A binder for this site has to satisfy two kinds of chemistry at once. The target presents the edge of a β-strand, whose backbone groups can pair with a strand from a partner, and around that edge greasy side chains lie close to acidic ones. A binder therefore needs a strand that pairs with the edge, nonpolar side chains where the surface is greasy, and charge only where charge is answered. The target is a DUF3010 domain-containing protein from Gammaproteobacteria, and the chain used here may be one domain of it. Structures and binding outcomes alike are computer predictions; none has been measured in a laboratory.

Target sequence: MKILGIELNAKEAVLCLMASESGLFNVMECRTRGIELRDAETAEGVRGFQFQMIKLIDDYAIDKVVIKQRHAKGKFAGSTNSFKMEAAIQLIDTVSVEVIPATEIKETLKKNPLDYNMKDLELRKFQEDAFYTAYTFALRDL

Starting binder, a 67-residue minibinder: MNKELVKKLKELSDEEKEKTVIDKIEKGHKKGKSFIFVTDNYVIQLKYKGRKNGENIYEDKIVKRKQ

Modelled complex:
């Protein structure tokens, strides 16, 4: 099973591609660490973002997409652009897409601690939450 | 796989699962160099380091699952 973990910020979808089988997981090489929403103010810009996401999903034969939940309101709410990206990904109909509760991610890390830094996983530090989101999904039935 | 790690996996894995996991790791290290193996009681973190004296060498970190 190939799981794409996503953390959305104001600028891009940050990615971590993970293979998962029978309690064995590994971070896979991916051609990009993120897909940028270059123009959030036009349909063409949002469609361009979605097309790049669909292309990645198809090229890597991704089975599941999981997005880290962000707050919708308040001081710590996700950016408006990040919710445009979330909607564009959720509209993809060729793959199962799910938003993972932030509380589930926190609890999973508490119960299943890792003694890795992101460099050990061949990831950049900014990919950490994308990785934890994929890790959380991979552990749901373990 | 280095013999010390094989011994650790036999001790930490749930029953006879270690043979299947070792086979998958040994086939998979070419596509990714870091592996996480989750058992009933442990998170086992493996990093492929290369080949030495006819063996694939992995560095391991083992953390107990909580609750």
């Amino acid at each position: 099973m190939k799981i794409l973990g996503i953390e959305l910020n104001a600028k891009e979808a940050v990615l971590c591609l993970m293979a998962s089988e029978s309690g064995l997981f590994n971070v896979m090489e991916c051609r990009t660490r993120g897909i940028e929403l270059r123009d959030a103010e036009t349909a063409e810009g949002v469609r361009g973002f979605q097309f790049q996401m669909i292309k990645l999903i198809d090229d890597y034969a991704i089975d599941k997409v999981v997005i880290k939940q962000r707050h919708a309101k308040g001081k710590f709410a996700g950016s408006t652009n990040s919710f445009k990206m979330e909607a564009a990904i959720q509209l993809i109909d060729t793959v199962s897409v799910e938003v993972i509760p932030a509380t589930e991610i926190k609890e999973t890390l508490k119960k299943n601690p890792l003694d890795y830094n992101m460099k050990d996983l061949e990831l950049r530090k900014f990919q950490e939450d994308a990785f934890y989101t994929a890790y959380t999904f991979a552990l749901r039935d373990l | 796989m280095n013999k010390e790690l094989v011994k650790k996996l036999k001790e930490l894995s749930d029953e006879e699962k270690e043979k299947t996991v070792i086979d998958k790791i040994e086939k998979g290290h070419k596509k990714g160099k870091s592996f996480i193996f989750v058992t009933d009681n442990y998170v086992i973190q493996l990093k492929y380091k290369g080949r030495k004296n006819g063996e694939n060498i992995y560095e391991d970190k083992i953390v107990k699952r909580k609750q």

On the target, the edge strand runs from Leu24 to Val27, with Glu21, Ser22 and Gly23 just before it. Beside it lie the loop from Asn112 to Tyr116 and the helical residues Phe131, Tyr135 and Leu139. In the starting model, the binder's first strand, residues 34 to 38, lines up with that edge: the backbones of binder Ile36 and Val38 pair with those of target Phe25 and Gly23. The binder's second strand faces the 112 to 116 loop, and its helix 2 supplies Lys24 and Ile25 near target Glu21 and Leu24. This starting design is the first incumbent.

The first change is Gln45→His, on the binder's second strand. The mutant is predicted to perform like the incumbent, which stays in place. Gln45 packs against target Leu114, Asp115 and Tyr116, and its side chain hydrogen-bonds to the backbone of Asp115. His45 keeps only the packing on Tyr116. The lost hydrogen bond seems to be worth little here, perhaps because the aromatic ring still suits Tyr116.

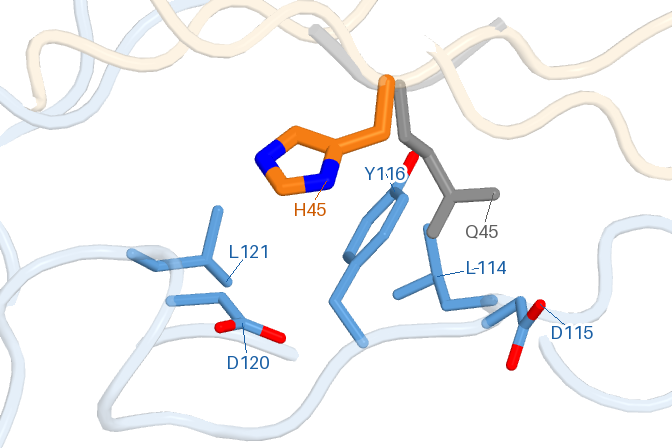
Close-up of Gln45→His, with the old side chain gray, the new one orange and the target residues, among them Leu114, Asp115 and Tyr116, blue. The close-ups each come from a single predicted structure, whose polar contacts are dashed; only those that persist from model to model count as bonds in the text.

Next comes Phe37→Asp, on the first strand. Following this change, the complex is predicted to be far less stable, so the incumbent stays. Phe37 lies over target Gly23 and Leu24; Asp37 still touches Leu24 but loses Gly23. A likely reason is that a negative charge is poorly suited to a greasy leucine, with acidic Glu21 also in the neighborhood.

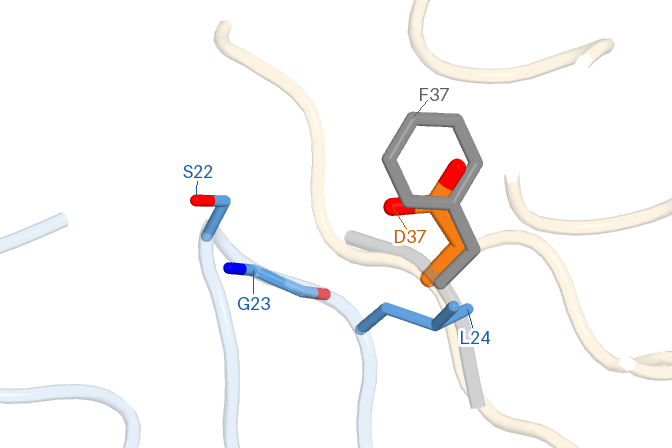
Close-up of Phe37→Asp beside target residues Ser22, Gly23 and Leu24.

The same position then takes Phe37→Ala. Against the target, this mutant is predicted to perform on a par with the incumbent, which is kept. Ala37 makes only marginal contact with Gly23 and Leu24, so most of the ring's packing disappears. Elsewhere the model shows binder Lys27 in a salt bridge with target Glu21 and Lys31 hydrogen-bonded to Asn26, which may help to compensate. Set beside the aspartate result, this suggests that a small nonpolar side chain is tolerable where a charged one is not.

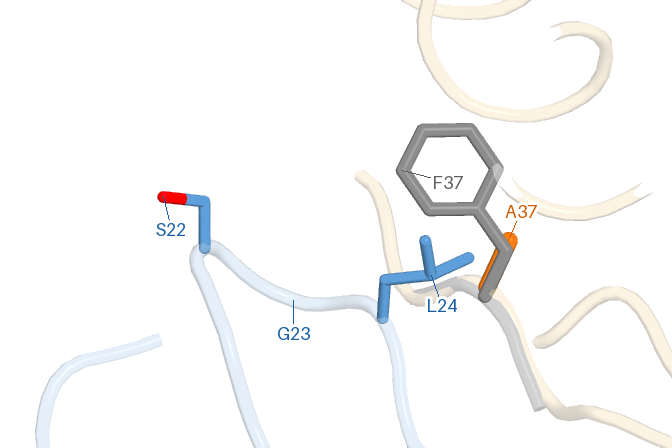
Close-up of Phe37→Ala beside target residues Ser22, Gly23 and Leu24.

Gln45→Leu returns to the second strand. The mutant is predicted to match the incumbent, and nothing is carried forward. Like His45, Leu45 keeps its packing on target Tyr116 and gives up the contacts with Leu114 and Asp115, including the hydrogen bond. Polar, aromatic and aliphatic side chains all appear acceptable at 45, plausibly because each can rest against the tyrosine.

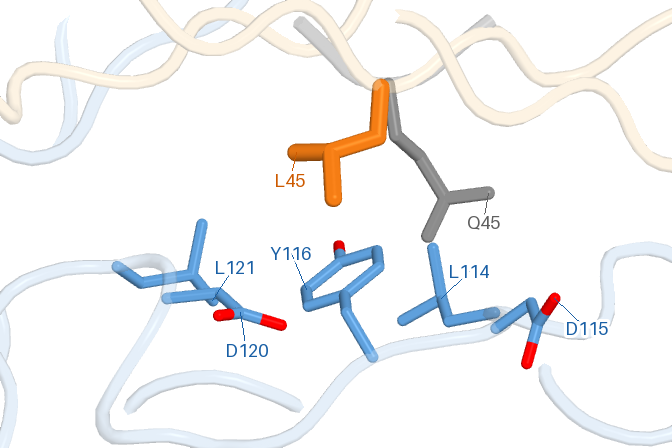
Close-up of Gln45→Leu near target residues Leu114, Asp115 and Tyr116.

Phe35→His alters the first strand. With it, the complex is predicted to be less stable, and the incumbent remains. Phe35 packs on target Leu24 and Asn26. His35 hydrogen-bonds to Asn26 but no longer packs on Leu24, and Gln45 loses its contacts with Leu114 and Asp115. The new polar contact probably doesn't repay the lost greasy one.

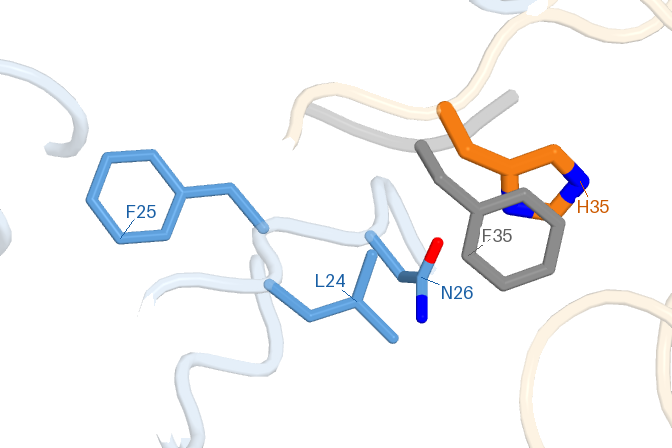
Close-up of Phe35→His beside target residues Leu24, Phe25 and Asn26.

Lys31→Arg is a change at the end of helix 2. Against the target, the mutant is predicted to do about as well as the incumbent, which stays. Lys31 only grazes target Glu29, and Arg31 has no lasting contact at all. One positive side chain replaces another at the rim, so a small effect is unsurprising.

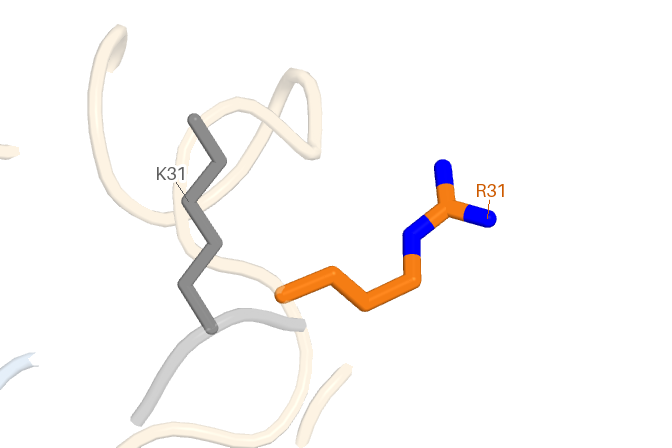
Close-up of Lys31→Arg, with the old binder laid onto the new pose and no target residue close enough to be drawn.

Ile36→Glu falls in the middle of the first strand. The mutant is predicted to underperform the incumbent by a wide margin and is dropped. Ile36 packs among target Phe25, Leu114, Tyr116 and Phe131 while its backbone pairs with Phe25. Glu36 keeps that pairing and touches Phe25 and Tyr116, but loses Leu114 and Phe131. The likely problem is a charge placed in a greasy pocket, which intact backbone pairing cannot offset.

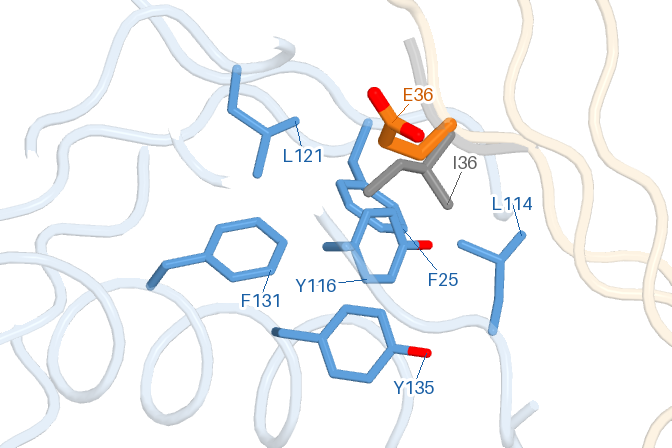
Close-up of Ile36→Glu among target residues Phe25, Leu114, Tyr116 and Phe131.

Ser34→Ala sits at the start of the same strand. Following the change, the complex is predicted to be more stable, so Ala34 is carried forward in a new incumbent. The Ser34 side chain hydrogen-bonds to the backbone of target Asp120; Ala34 gives that up and packs on Tyr116 instead. A small nonpolar side chain may simply suit this spot better than a hydroxyl.

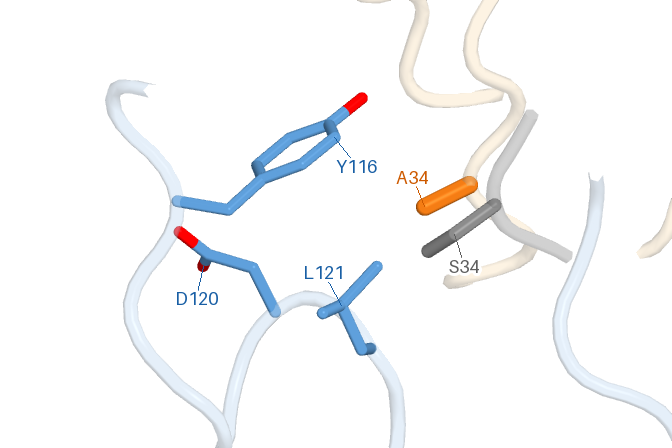
Close-up of Ser34→Ala near target residues Tyr116, Asp120 and Leu121.

Against this Ala34 incumbent, Arg65→Trp changes the loop near the binder's C-terminus. The mutant is predicted to perform far worse, and the incumbent stays. Arg65 hydrogen-bonds to target Asn112. For Trp65 the model gives no placement that can be trusted, so the contacts cannot explain the drop; they show only what the arginine had been doing.

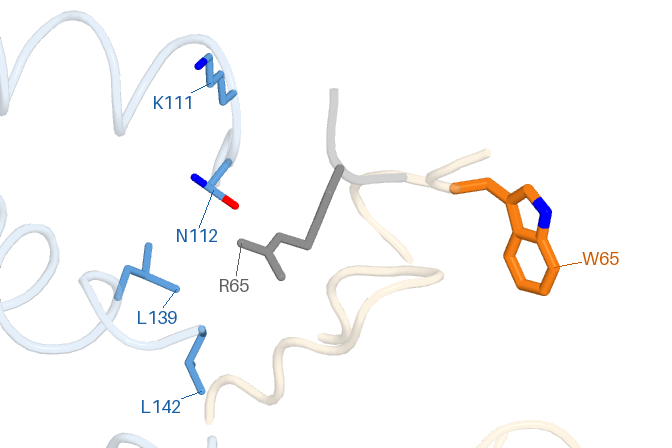
Close-up of Arg65→Trp, laid onto the earlier design's pose, near target residues Lys111, Asn112, Leu139 and Leu142.

Phe37→Gln revisits position 37. The mutant is predicted to fall far short of the incumbent, which is retained. Gln37 still packs on target Leu24, and its side chain hydrogen-bonds to the backbones of Ser22 and Gly23. Even with those added bonds it fares badly, whereas alanine, with almost no contact, was tolerated in the starting background. Polarity beside Leu24 is the probable liability.

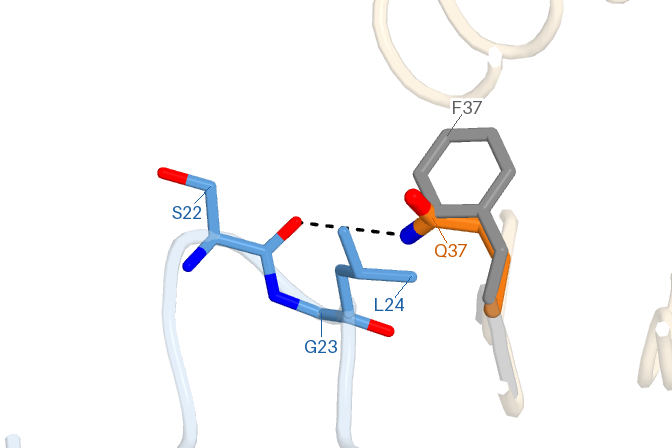
Close-up of Phe37→Gln beside target residues Ser22, Gly23 and Leu24.

Lys64→Tyr is on the binder's third strand. With this change, the complex is predicted to be less stable, and the incumbent holds. Both Lys64 and Tyr64 make only glancing contact with target Pro113, so the interface offers no explanation.

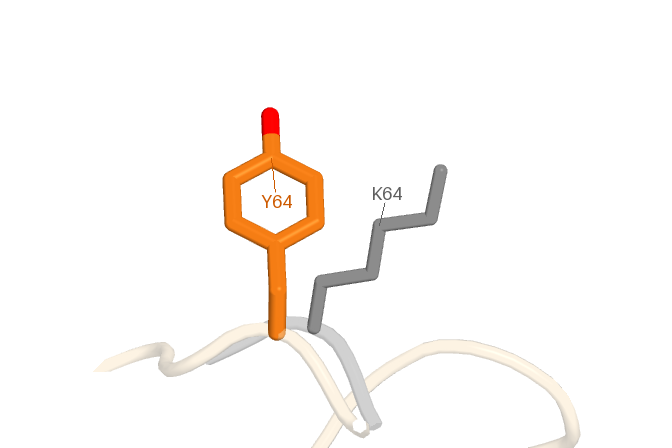
Close-up of Lys64→Tyr, where no target residue is close enough to be drawn.

Lys31→Phe returns to the end of helix 2. Against the target, the mutant is predicted to perform worse than the incumbent, which stays. Lys31 here brushes target Glu122; Phe31 contacts the target only through its backbone, which hydrogen-bonds to Asn26. Meanwhile Lys24 and Ile25 lose their packing on Glu21 and Leu24. The ring apparently finds no greasy partner to justify replacing a charged side chain.

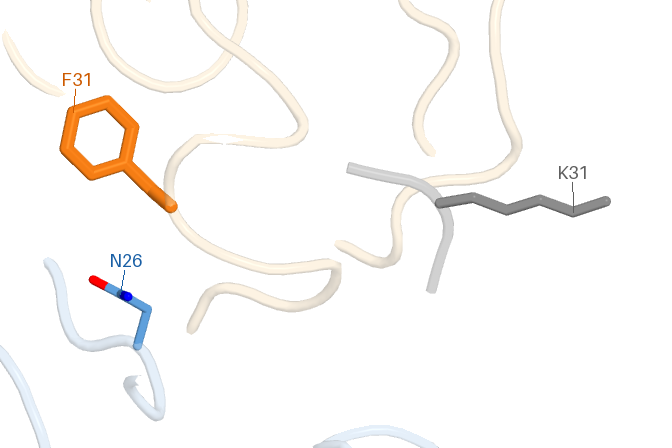
Close-up of Lys31→Phe, with the old binder laid onto the new pose, near target residue Asn26.

Val21→Phe is a change earlier in helix 2. The mutant is predicted to underperform the incumbent and is not kept. Val21 packs on target Leu24; Phe21 packs on both Leu24 and Ser22. More contact does not bring a better prediction, perhaps because the bulkier ring fits less comfortably here.

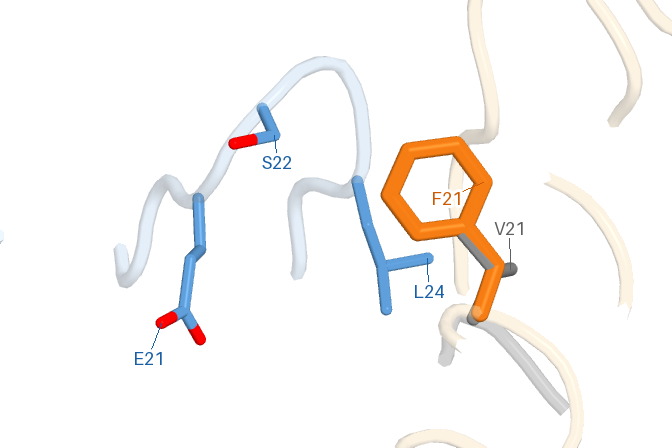
Close-up of Val21→Phe near target residues Glu21, Ser22 and Leu24.

Val43→Ile lies on the second strand. Following it, the complex is predicted to be more stable, so the incumbent now carries both Ala34 and Ile43. Val43 packs on target Asn112; the slightly larger Ile43 also reaches Pro113. That extra nonpolar contact is a reasonable explanation, though the model also shifts elsewhere: Lys31 now packs on Met28 and pairs through its backbone with Glu29.

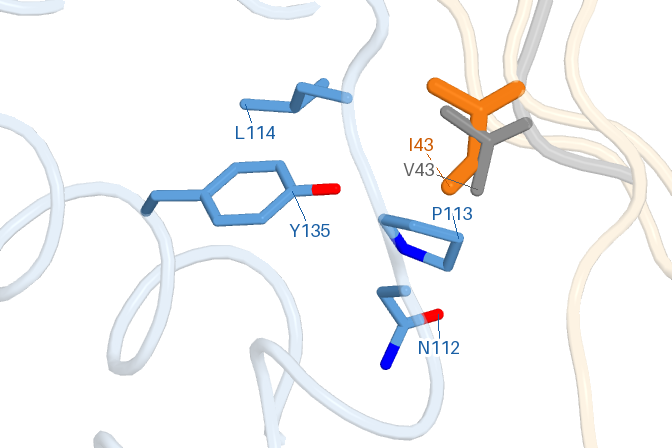
Close-up of Val43→Ile near target residues Asn112, Pro113, Leu114 and Tyr135.

Lys31→Tyr tests position 31 in this newer background. Against the target, the mutant is predicted to perform far worse than the incumbent, which stays. Tyr31 loses the contacts with Met28 and Glu29 and barely meets Val27, while the backbone pairing between Ala34 and Val27 also disappears. As with phenylalanine, an aromatic ring seems a poor replacement for the flexible, positively charged lysine.

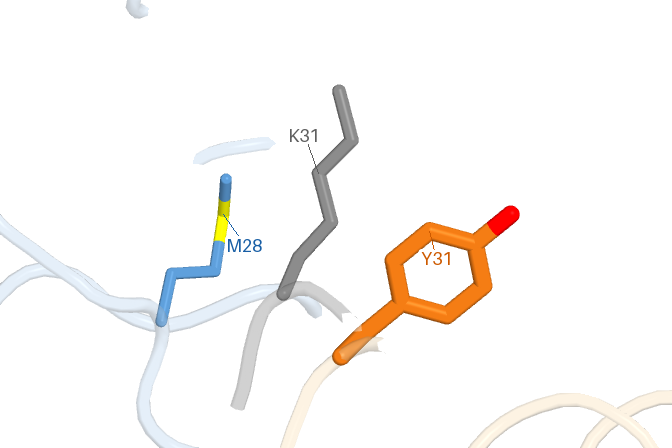
Close-up of Lys31→Tyr near target residue Met28.

The last change is Leu46→Lys, on the second strand. The mutant is predicted to fall well behind the incumbent and is discarded. Leu46 scarcely meets target Tyr116, and Lys46 makes no lasting contact. Ile25 and Lys31 lose contacts too, but the local interface is too thin to account for so large a drop.

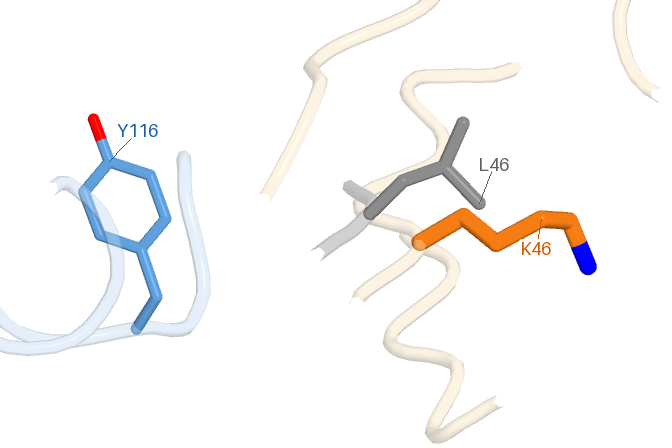
Close-up of Leu46→Lys near target residue Tyr116.

The overall best is therefore the starting design with Ser34→Ala and Val43→Ile, predicted to be far better than the start.

Final design: MNKELVKKLKELSDEEKEKTVIDKIEKGHKKGKAFIFVTDNYIIQLKYKGRKNGENIYEDKIVKRKQ

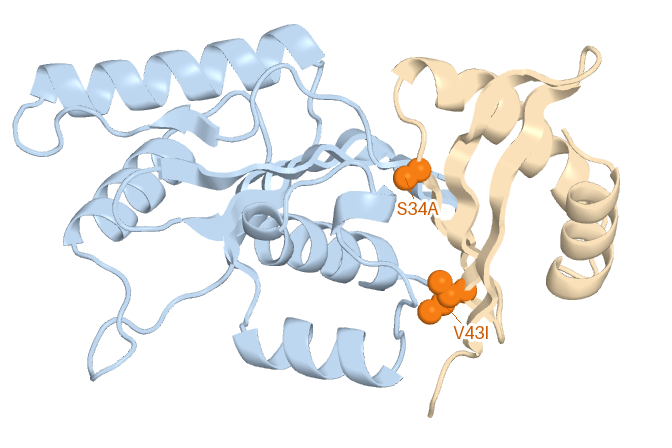
The whole final complex, with the target pale blue, the binder pale orange and the side chains that differ from the start shown as orange spheres.

The predictions favor a binder whose first strand pairs with the target's edge and keeps nonpolar side chains along it. Position 36 wants a greasy residue such as isoleucine among Phe25, Leu114 and Phe131, not a charge. Position 37 accepts phenylalanine or alanine beside Leu24, but not aspartate or glutamine. Position 35 favors phenylalanine over histidine, and 34 favors alanine over serine.

On the second strand, isoleucine at 43 is preferred to valine, while 45 is permissive. At 31, lysine or arginine is favored over phenylalanine or tyrosine. Valine at 21, arginine at 65, lysine at 64 and leucine at 46 are also worth keeping, although for the last three the contacts don't show why. Above all, a new hydrogen bond or a larger contact is no guarantee of a better prediction: what matters is whether the side chain suits its surroundings.